The target was the UPF0102 protein GAU_1918 from Gemmatimonadota: MTRARQELGLLGERIAARWLIREGWQLVAHRFRHGHRDIDLIMQREQEVAFVEVKARRGEAFGSPVEAVHARKRRELVRSAKVWVDRHGTEGLEYRFDVLGILIDGQNVRVRHIEGAFQLS

The starting design was a minibinder of 92 residues: MAKLAFKVGGKWYFVTVDGPITVGDYVDLVALLYIIVVSEGASPEDLLELYEEALKVLEEFRKENPEEVTEEKYNSAKKSIYEQYQEYVARQ

Predicted structure:
Amino acid sequence: MTRARQELGLLGERIAARWLIREGWQLVAHRFRHGHRDIDLIMQREQEVAFVEVKARRGEAFGSPVEAVHARKRRELVRSAKVWVDRHGTEGLEYRFDVLGILIDGQNVRVRHIEGAFQLS
Amino acid sequence: MAKLAFKVGGKWYFVTVDGPITVGDYVDLVALLYIIVVSEGASPEDLLELYEEALKVLEEFRKENPEEVTEEKYNSAKKSIYEQYQEYVARQ
């Protein structure tokens, strides 16, 4: 991973965390790891837990940031989330996956937060 | 929705964020622009211009968002923006 990609990831993670904290969420974990997989942010508000993936892409704008989280990555995220749920989950919690996308198309930069982009199962 | 525009090296860079942003987000968006302009071959003069634009746009952001951009946050952001400039120039 290049220095630029690492820096974009960190910036996106900070933006996502601030956004969610302003909305009443608490940061539970940053870069939760299980094996070679990680979840960028785990946030909780009351009975709701959000697993957040930050995705930065360069190139032509192709649909939403959800489309940038392709099937393999989604499966990896779900597996890591299930480990977290097994370790820390309690009855009554509801889980969702969010995506924060940073889309760079020439001189145009778009930052979008997609709530509930996909589900745990 | 926040929309920000920065003129660097004769080009306009537009940043669109779906929702309101904090001062901290603004500082991080400036860092993102440094990454972009460097990847496009920015000269030291372009990096200085981005620094100057970032201060100008911060002042505009402050005027439009006085509740978010307190005096303390404004001063902290100016310091962070200068440190970003120093960091990217040092990498050249």
């Amino acid at each position: 991973m290049t220095r630029a990609r690492q820096e974009l990831g960190l910036l996106g993670e900070r933006i996502a965390a601030r956004w969610l904290i302003r909305e009443g969420w608490q940061l539970v974990a940053h870069r939760f790891r299980h094996g070679h997989r990680d979840i960028d942010l785990i946030m909780q508000r009351e009975q709701e837990v959000a697993f957040v993936e930050v995705k930065a892409r360069r190139g032509e704008a192709f649909g939403s940031p959800v489309e940038a989280v392709h099937a393999r990555k989604r499966r990896e995220l779900v597996r890591s989330a299930k480990v977290w749920v097994d370790r820390h989950g309690t009855e009554g919690l509801e889980y969702r996956f969010d995506v924060l996308g940073i889309l760079i198309d020439g001189q145009n930069v778009r930052v979008r937060h997609i709530e509930g982009a996909f589900q745990l199962s | 929705m926040a929309k920000l525009a920065f003129k660097v090296g004769g080009k306009w860079y537009f940043v669109t964020v779906d929702g309101p942003i904090t001062v901290g987000d603004y500082v991080d968006l400036v860092a993102l622009l440094y990454i972009i302009v460097v990847s496009e071959g920015a000269s030291p003069e372009d990096l200085l211009e981005l620094y100057e634009e970032a201060l100008k746009v911060l002042e505009e952001f402050r005027k439009e968002n006085p509740e978010e951009v307190t005096e303390e946050k404004y001063n902290s952001a100016k310091k962070s923006i200068y440190e970003q400039y120093q960091e990217y120039v040092a990498r050249q």

The site combined a helical surface of the target with the edge of a β-sheet. The helical part ran from Arg3 to Arg22, with charged residues such as Glu7, Arg14 and Arg18 interspersed among the hydrophobic Leu8, Leu11, Ile15 and Trp19. The sheet contributed Arg58 and a hairpin from Leu100 to His113, with Gln107 in its turn. The binder's second strand paired with this hairpin, its first helix lay across the helical surface, and its third helix reached Arg3 and Glu7.

All structures and binding effects described here were predicted by computation, and none was measured. Each step introduced one mutation into the template, the best design found up to that point.

## Step 1: Y13A

Y13A, in the binder's second strand, had a strongly negative predicted effect. Tyr13 had rested against the target's Gln107, but with alanine there the complex could not be modelled with confidence. The aromatic ring may have supported the hairpin turn, the binder's own fold, or both. The starting design remained the template.

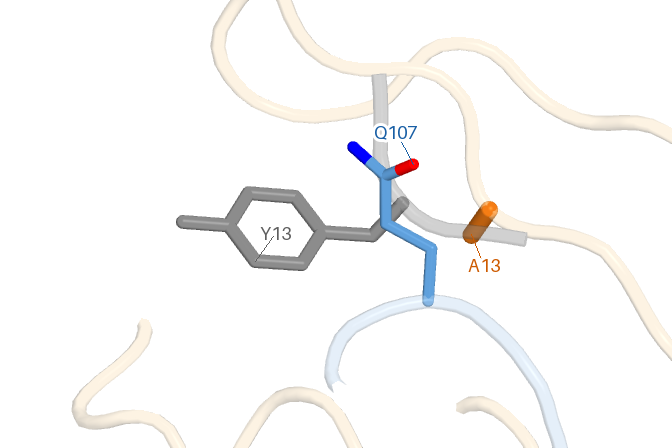
Y13A beside the target's Gln107, with the old side chain in gray, the new one in orange and target residues in blue. Dashes in these pictures mark polar contacts in a single prediction; only those that persist from model to model count as bonds in the text.

## Step 2: R91K

The R91K variant, altered in the third helix, underperformed in silico and was dropped. Arg91 had formed a salt bridge with the target's Glu7 while lying against Arg3, despite their like charges. Lysine kept the bridge but lost the Arg3 contact. Elsewhere, binder Ile35 gained contact with Leu11, while Asp28 lost it, and the backbone hydrogen bonds from Pro20 to Arg22 and from Gly24 to Arg18 disappeared. Arginine's flat guanidinium group can stack against another, which may have helped to seat the binder.

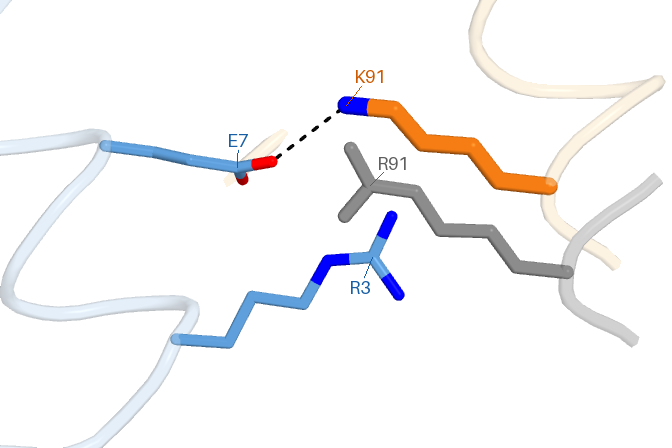
R91K with the target's Arg3 and Glu7.

## Step 3: K11N

K11N, in the second strand, gave a poorer predicted binder and was not kept. Both lysine and asparagine touched the target's Gln107, so the contacts offered no explanation for the decline.

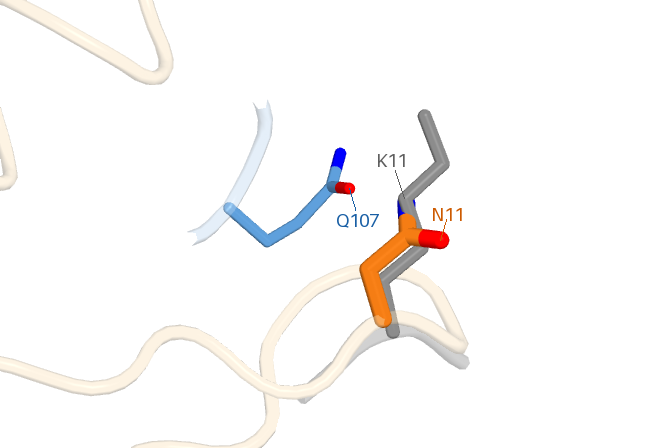
K11N next to the target's Gln107.

## Step 4: G24Q

The predicted effect of G24Q, in the first helix, was neutral. The backbone of Gly24 had been hydrogen-bonded to the target's Arg18, whereas glutamine lay against that arginine without the bond. One interaction apparently made up for the other, and the template kept its glycine.

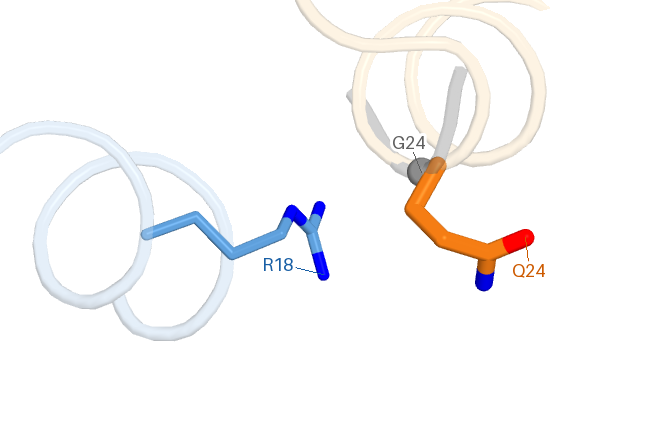
G24Q and the target's Arg18.

## Step 5: L32I

With L32I, in the first helix, the design outperformed the template in silico. Leu32 had touched the target's Leu8, Ile102 and Val109, where helix and sheet met. Isoleucine retained Leu8 and Ile102 but exchanged Val109 for Leu11. Binder Leu29 also came into contact with Ile15, while Ile35 lost Ala4.

The two isomers differ in shape, since isoleucine branches at the β-carbon, closer to the backbone. That shape probably let the helix settle more comfortably against the target. The variant became the template.

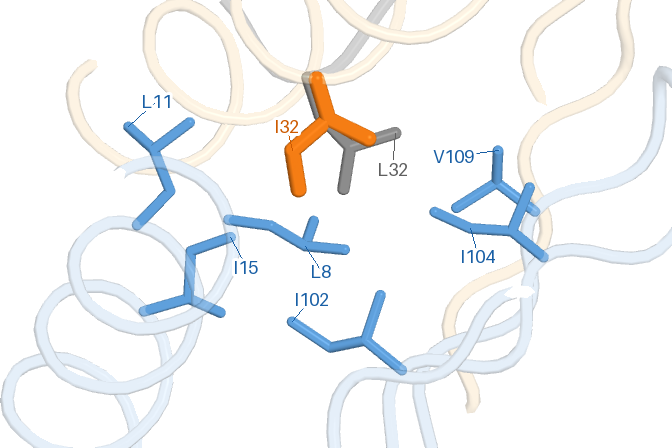
L32I among the target's Leu8, Leu11, Ile15, Ile102, Ile104 and Val109.

## Step 6: Y88F

Y88F, in the third helix, left predicted binding essentially unchanged. Tyr88 had been hydrogen-bonded to the target's Glu7 in the starting design, but in the current template it only grazed that residue. Phenylalanine, which lacks the hydroxyl, made no consistent contact with the target. The hydroxyl therefore seemed to contribute little, and the mutation was not adopted.

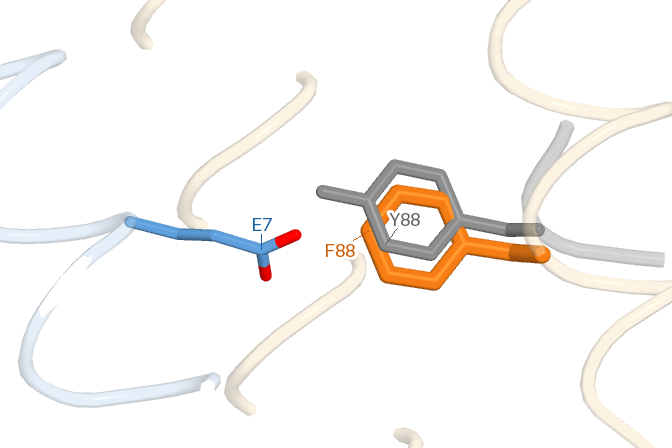
Y88F near the target's Glu7.

## Step 7: D28H

D28H, in the first helix, produced a far poorer predicted binder and was rejected. Asp28 had formed salt bridges with the target's Arg14 and Arg18 while fitting against Leu11 and Ile15. No reliable binding arrangement emerged for the histidine variant. A bulkier ring with no negative charge was presumably ill suited to a spot between arginines, although this mutation could not separate the effects of size and charge.

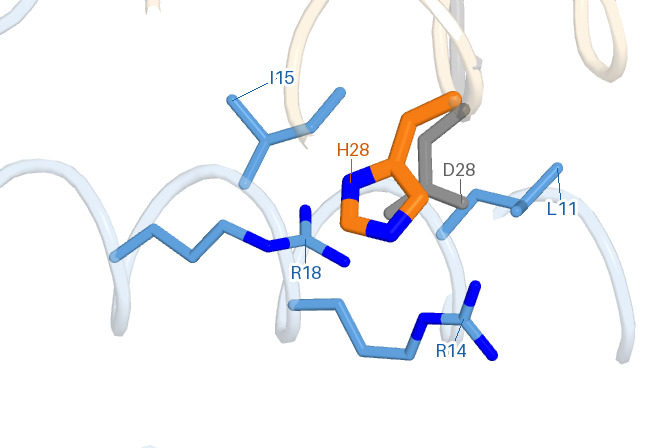
D28H, overlaid on the earlier design's pose, with the target's Leu11, Arg14, Ile15 and Arg18.

## Step 8: I35M

The I35M variant, also altered in the first helix, underperformed by a wide margin in silico. Ile35 had lain against the target's Glu7 and Leu8, and methionine kept both while reaching Ala4 as well. The contacts thus did not account for the result. A flexible, unbranched chain may have fitted less firmly than compact isoleucine, which stayed in the template.

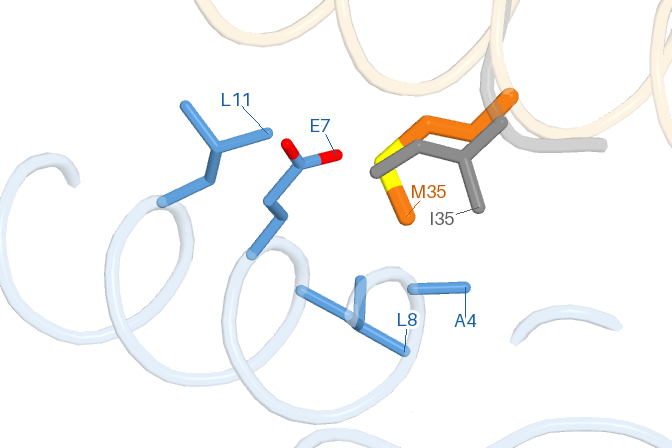
I35M facing the target's Ala4, Glu7, Leu8 and Leu11.

## Step 9: V17I

For V17I, in the second strand, the predicted effect was negative. Isoleucine touched the target's Trp19 and Val111 just as valine had, but the neighboring binder residue Asp18 lost a salt bridge to Arg110. The extra carbon may have nudged the end of the strand out of its preferred position. Valine was retained.

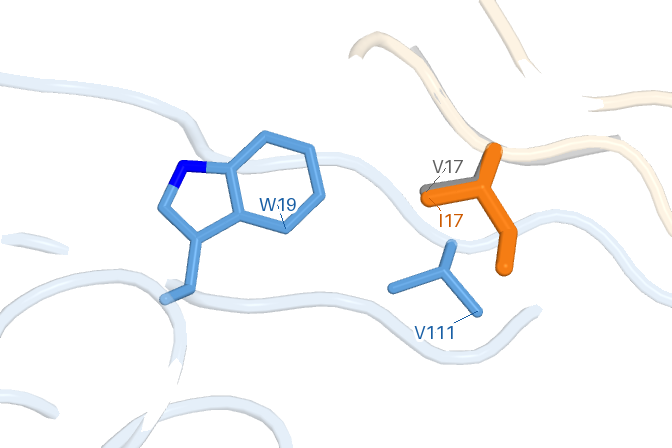
V17I against the target's Trp19 and Val111.

## Step 10: D25A

D25A, in the first helix, performed about as well as the template in silico and was not carried forward. Asp25 had rested against the target's Arg18 and formed salt bridges with both Arg18 and Arg22. Alanine merely brushed Ile15 and Arg18, and binder Ile35 lost its contact with Leu8. These salt bridges evidently added little overall, perhaps because pairing charges near a protein surface also costs them favorable interactions with water.

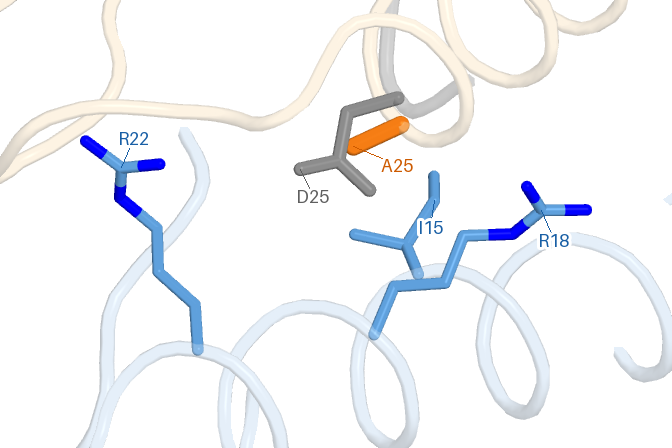
D25A with the target's Ile15, Arg18 and Arg22.

## Step 11: D25E

D25E, at the same position, had a strongly negative predicted effect and was discarded. Glutamate kept the salt bridge to the target's Arg22 and still touched Arg18, but no longer paired with its charge. It extended to Trp19, contacting it and hydrogen-bonding to its backbone, while binder Gly24 lost its backbone bond to Arg18.

The missing salt bridge alone was an unlikely cause, because alanine had been tolerated with no bridge at all. More probably, the longer side chain was hard to accommodate.

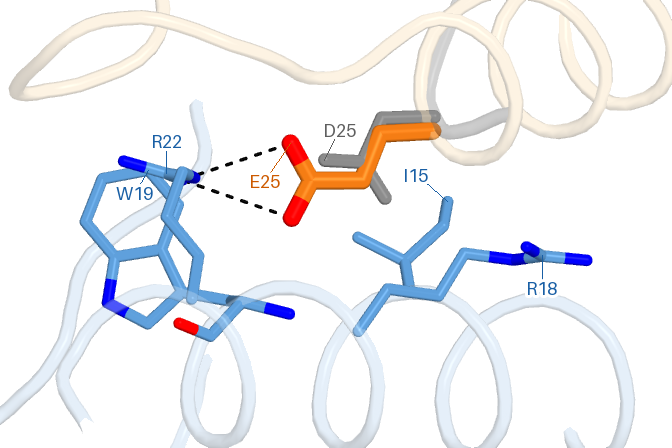
D25E among the target's Ile15, Arg18, Trp19 and Arg22.

## Step 12: T22D

T22D, in the loop leading into the first helix, yielded a better predicted binder. Threonine had simply lain against the target's Arg22, and aspartate preserved that contact while adding a salt bridge. Elsewhere, binder Ile35 regained Ala4, Asp25 lost its close packing with Arg18, and Leu29 lost Ile15. Placing a negative charge beside an arginine was the likeliest source of the gain. The template now carried L32I and T22D.

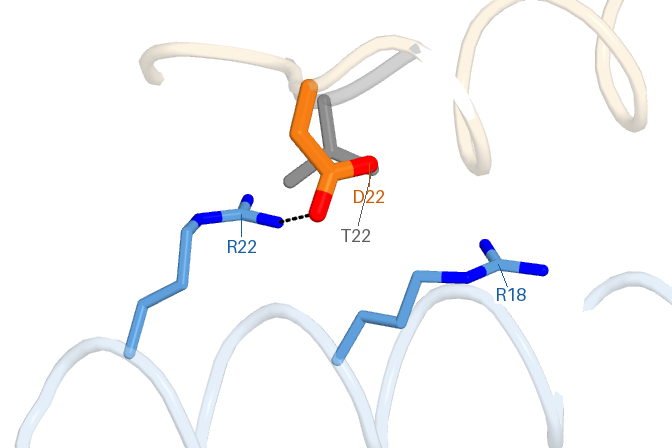
T22D beside the target's Arg18 and Arg22.

## Step 13: D25E

Introduced into the new template, D25E again gave a much poorer predicted binder. As before, glutamate held the salt bridge to the target's Arg22 but had only a packing contact with Arg18. This time binder Ile32 lost Leu11, and Glu40 lost a hydrogen bond to Gln107. A similar result in a second background supported the inference that the longer chain fitted badly, and Asp25 stayed.

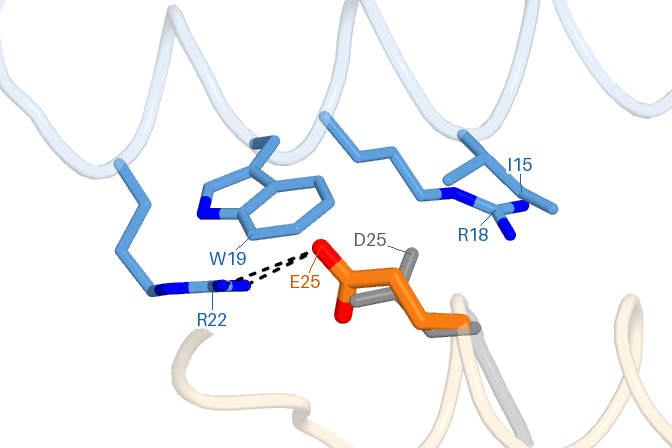
D25E in the T22D background, with the target's Ile15, Arg18, Trp19 and Arg22.

## Step 14: G24E

G24E, in the first helix, made no appreciable difference in silico. Glutamate preserved the backbone hydrogen bond to the target's Arg18 and laid its side chain against that residue, while binder Pro20 gained a backbone hydrogen bond to Trp19. No salt bridge formed at position 24, so being near an arginine did not ensure a useful charge pair. The template was unchanged.

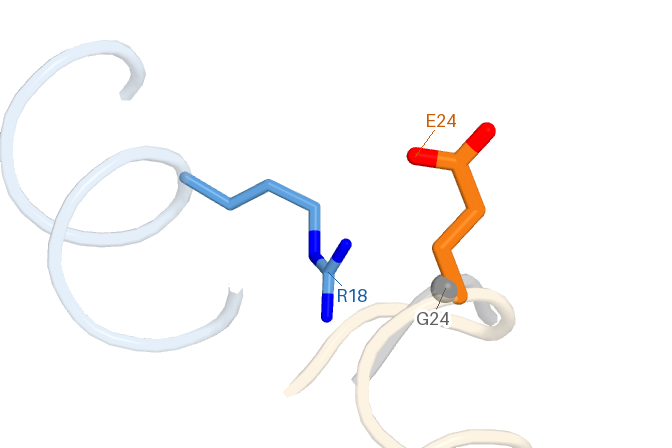
G24E next to the target's Arg18.

## Step 15: G19F

The predicted effect of G19F, in the loop after the second strand, was positive. Glycine had made only glancing contact with the target's Trp19. The phenylalanine ring reached Ile15, Trp19, Leu100, Val111 and His113, spanning the helix and the sheet. Around it, binder Asp18 gained a hydrogen bond to the backbone of His113, Pro20 met Trp19 and Leu29 regained Ile15, although Val17 lost Trp19.

The ring probably filled a largely hydrophobic hollow that glycine had left vacant. G19F joined L32I and T22D in the template.

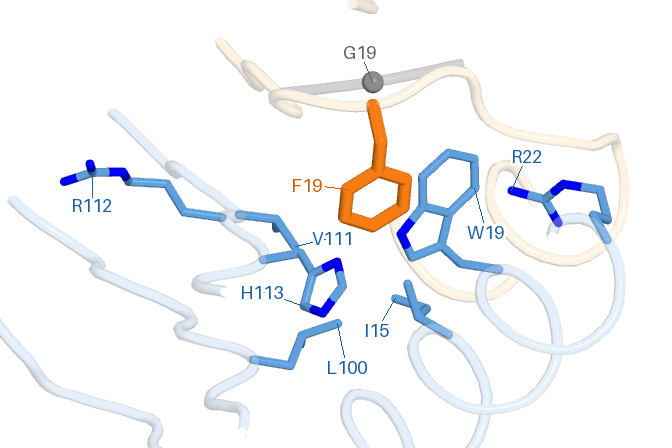
G19F surrounded by the target's Ile15, Trp19, Arg22, Leu100, Val111, Arg112 and His113.

## Step 16: G24E

Repeated in the template containing Phe19, G24E once more had a neutral predicted effect. The backbone bond to the target's Arg18 persisted, and the side chain again lay along that arginine. Position 24 appeared to accept long polar residues without benefiting from them, and glycine remained.

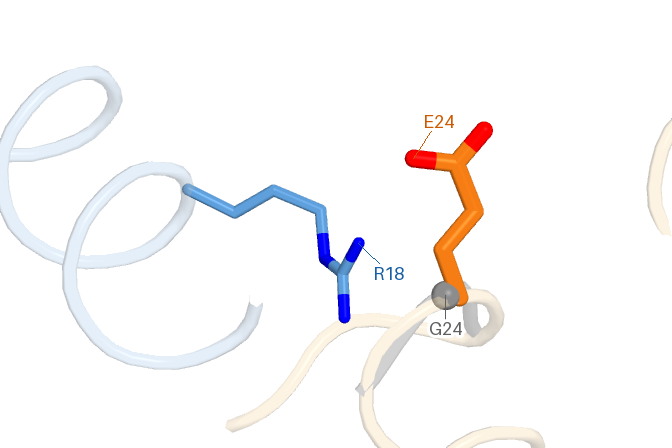
G24E in the G19F background, with the target's Arg18.

## Step 17: D18R

The D18R variant, altered just after the second strand, was a comparable predicted binder and was not adopted. Arginine kept aspartate's backbone pairing with the target's Val111 and its contact with Arg112. It lost the hydrogen bond to the His113 backbone and brought a like charge close to Arg112, which binder Phe19 now also touched. Tolerance of a charge reversal suggested that this position worked mainly through its backbone.

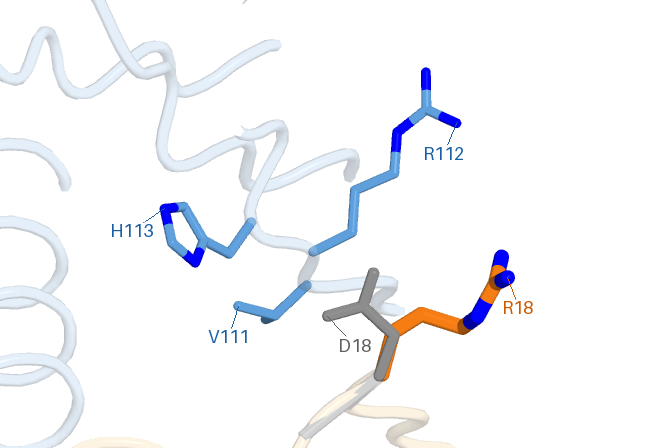
D18R alongside the target's Val111, Arg112 and His113.

## Step 18: D22E

D22E, in the loop before the first helix, matched the template in silico. By this stage Asp22 formed salt bridges with the target's Arg18 as well as Arg22. Glutamate touched both but bridged only to Arg22. That shared charge pair seemed sufficient, and the loop accepted a lengthening that helical position 25 had not. Aspartate was kept.

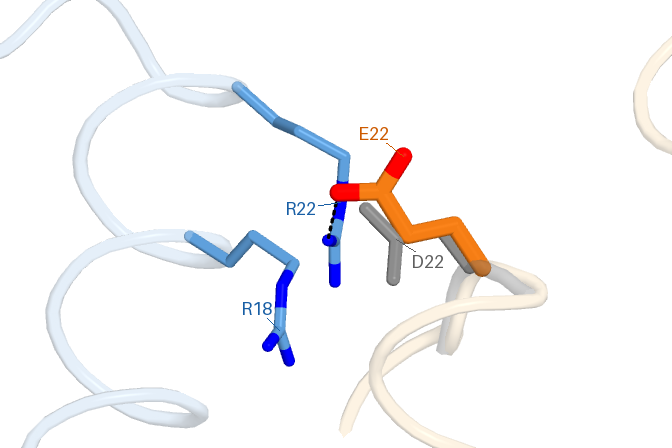
D22E with the target's Arg18 and Arg22.

## Step 19: I32T

I32T, in the first helix, caused little change in predicted binding and was not taken up. Threonine retained the target's Leu8 but lost Leu11 and Ile102, while binder Asp25 gained contact with Ile15. Threonine is smaller and more polar than isoleucine but shares its β-branch. Together with the earlier gain over leucine, this hinted that shape near the backbone mattered more here than hydrophobic bulk.

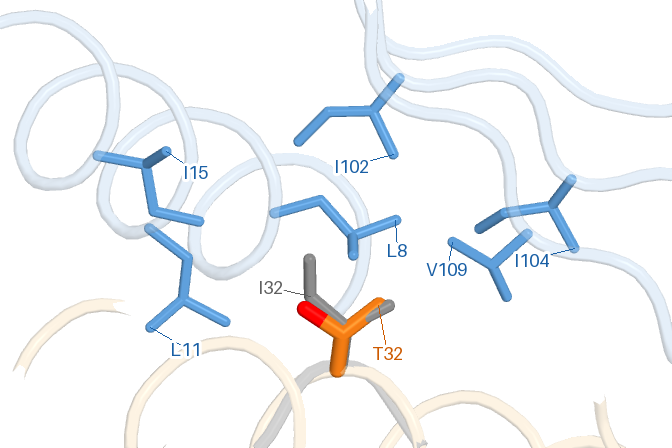
I32T among the target's Leu8, Leu11, Ile15, Ile102, Ile104 and Val109.

## The final design and the target's preferences

The best design combined G19F, T22D and L32I: MAKLAFKVGGKWYFVTVDFPIDVGDYVDLVAILYIIVVSEGASPEDLLELYEEALKVLEEFRKENPEEVTEEKYNSAKKSIYEQYQEYVARQ

It was a far better predicted binder than the starting design, and its interface was modelled with confidence.

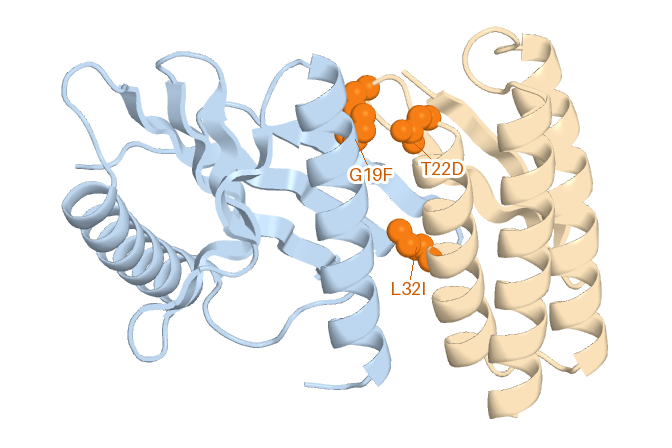
The final complex, with the target in pale blue, the binder in pale orange and the side chains that differ from the start as orange spheres.

The predictions favored a binder that extended the target's sheet, pairing the backbones of Phe14, Thr16 and Asp18 with the target's edge from Gln107 to Val111. Along that strand they preferred lysine to asparagine at 11, tyrosine to alanine at 13, and valine to isoleucine at 17. Just beyond it, they favored an aromatic ring at 19, reaching between the target's Ile15, Trp19 and Val111.

Against the target's helix, the predictions favored β-branched side chains, with isoleucine or threonine at 32 and isoleucine at 35. The arginine patch was best met by aspartate at binder position 28, facing Arg14 and Arg18, an acidic residue at 22, facing Arg22, and a short side chain at 25. Arginine was preferred to lysine at 91, beside the target's Arg3 and Glu7, while positions 18, 24 and 88 tolerated the replacements tried. The changes most clearly to be avoided, according to the predictions, were trimming Tyr13 to alanine, lengthening Asp25 to glutamate, replacing Asp28 with histidine and exchanging Ile35 for methionine.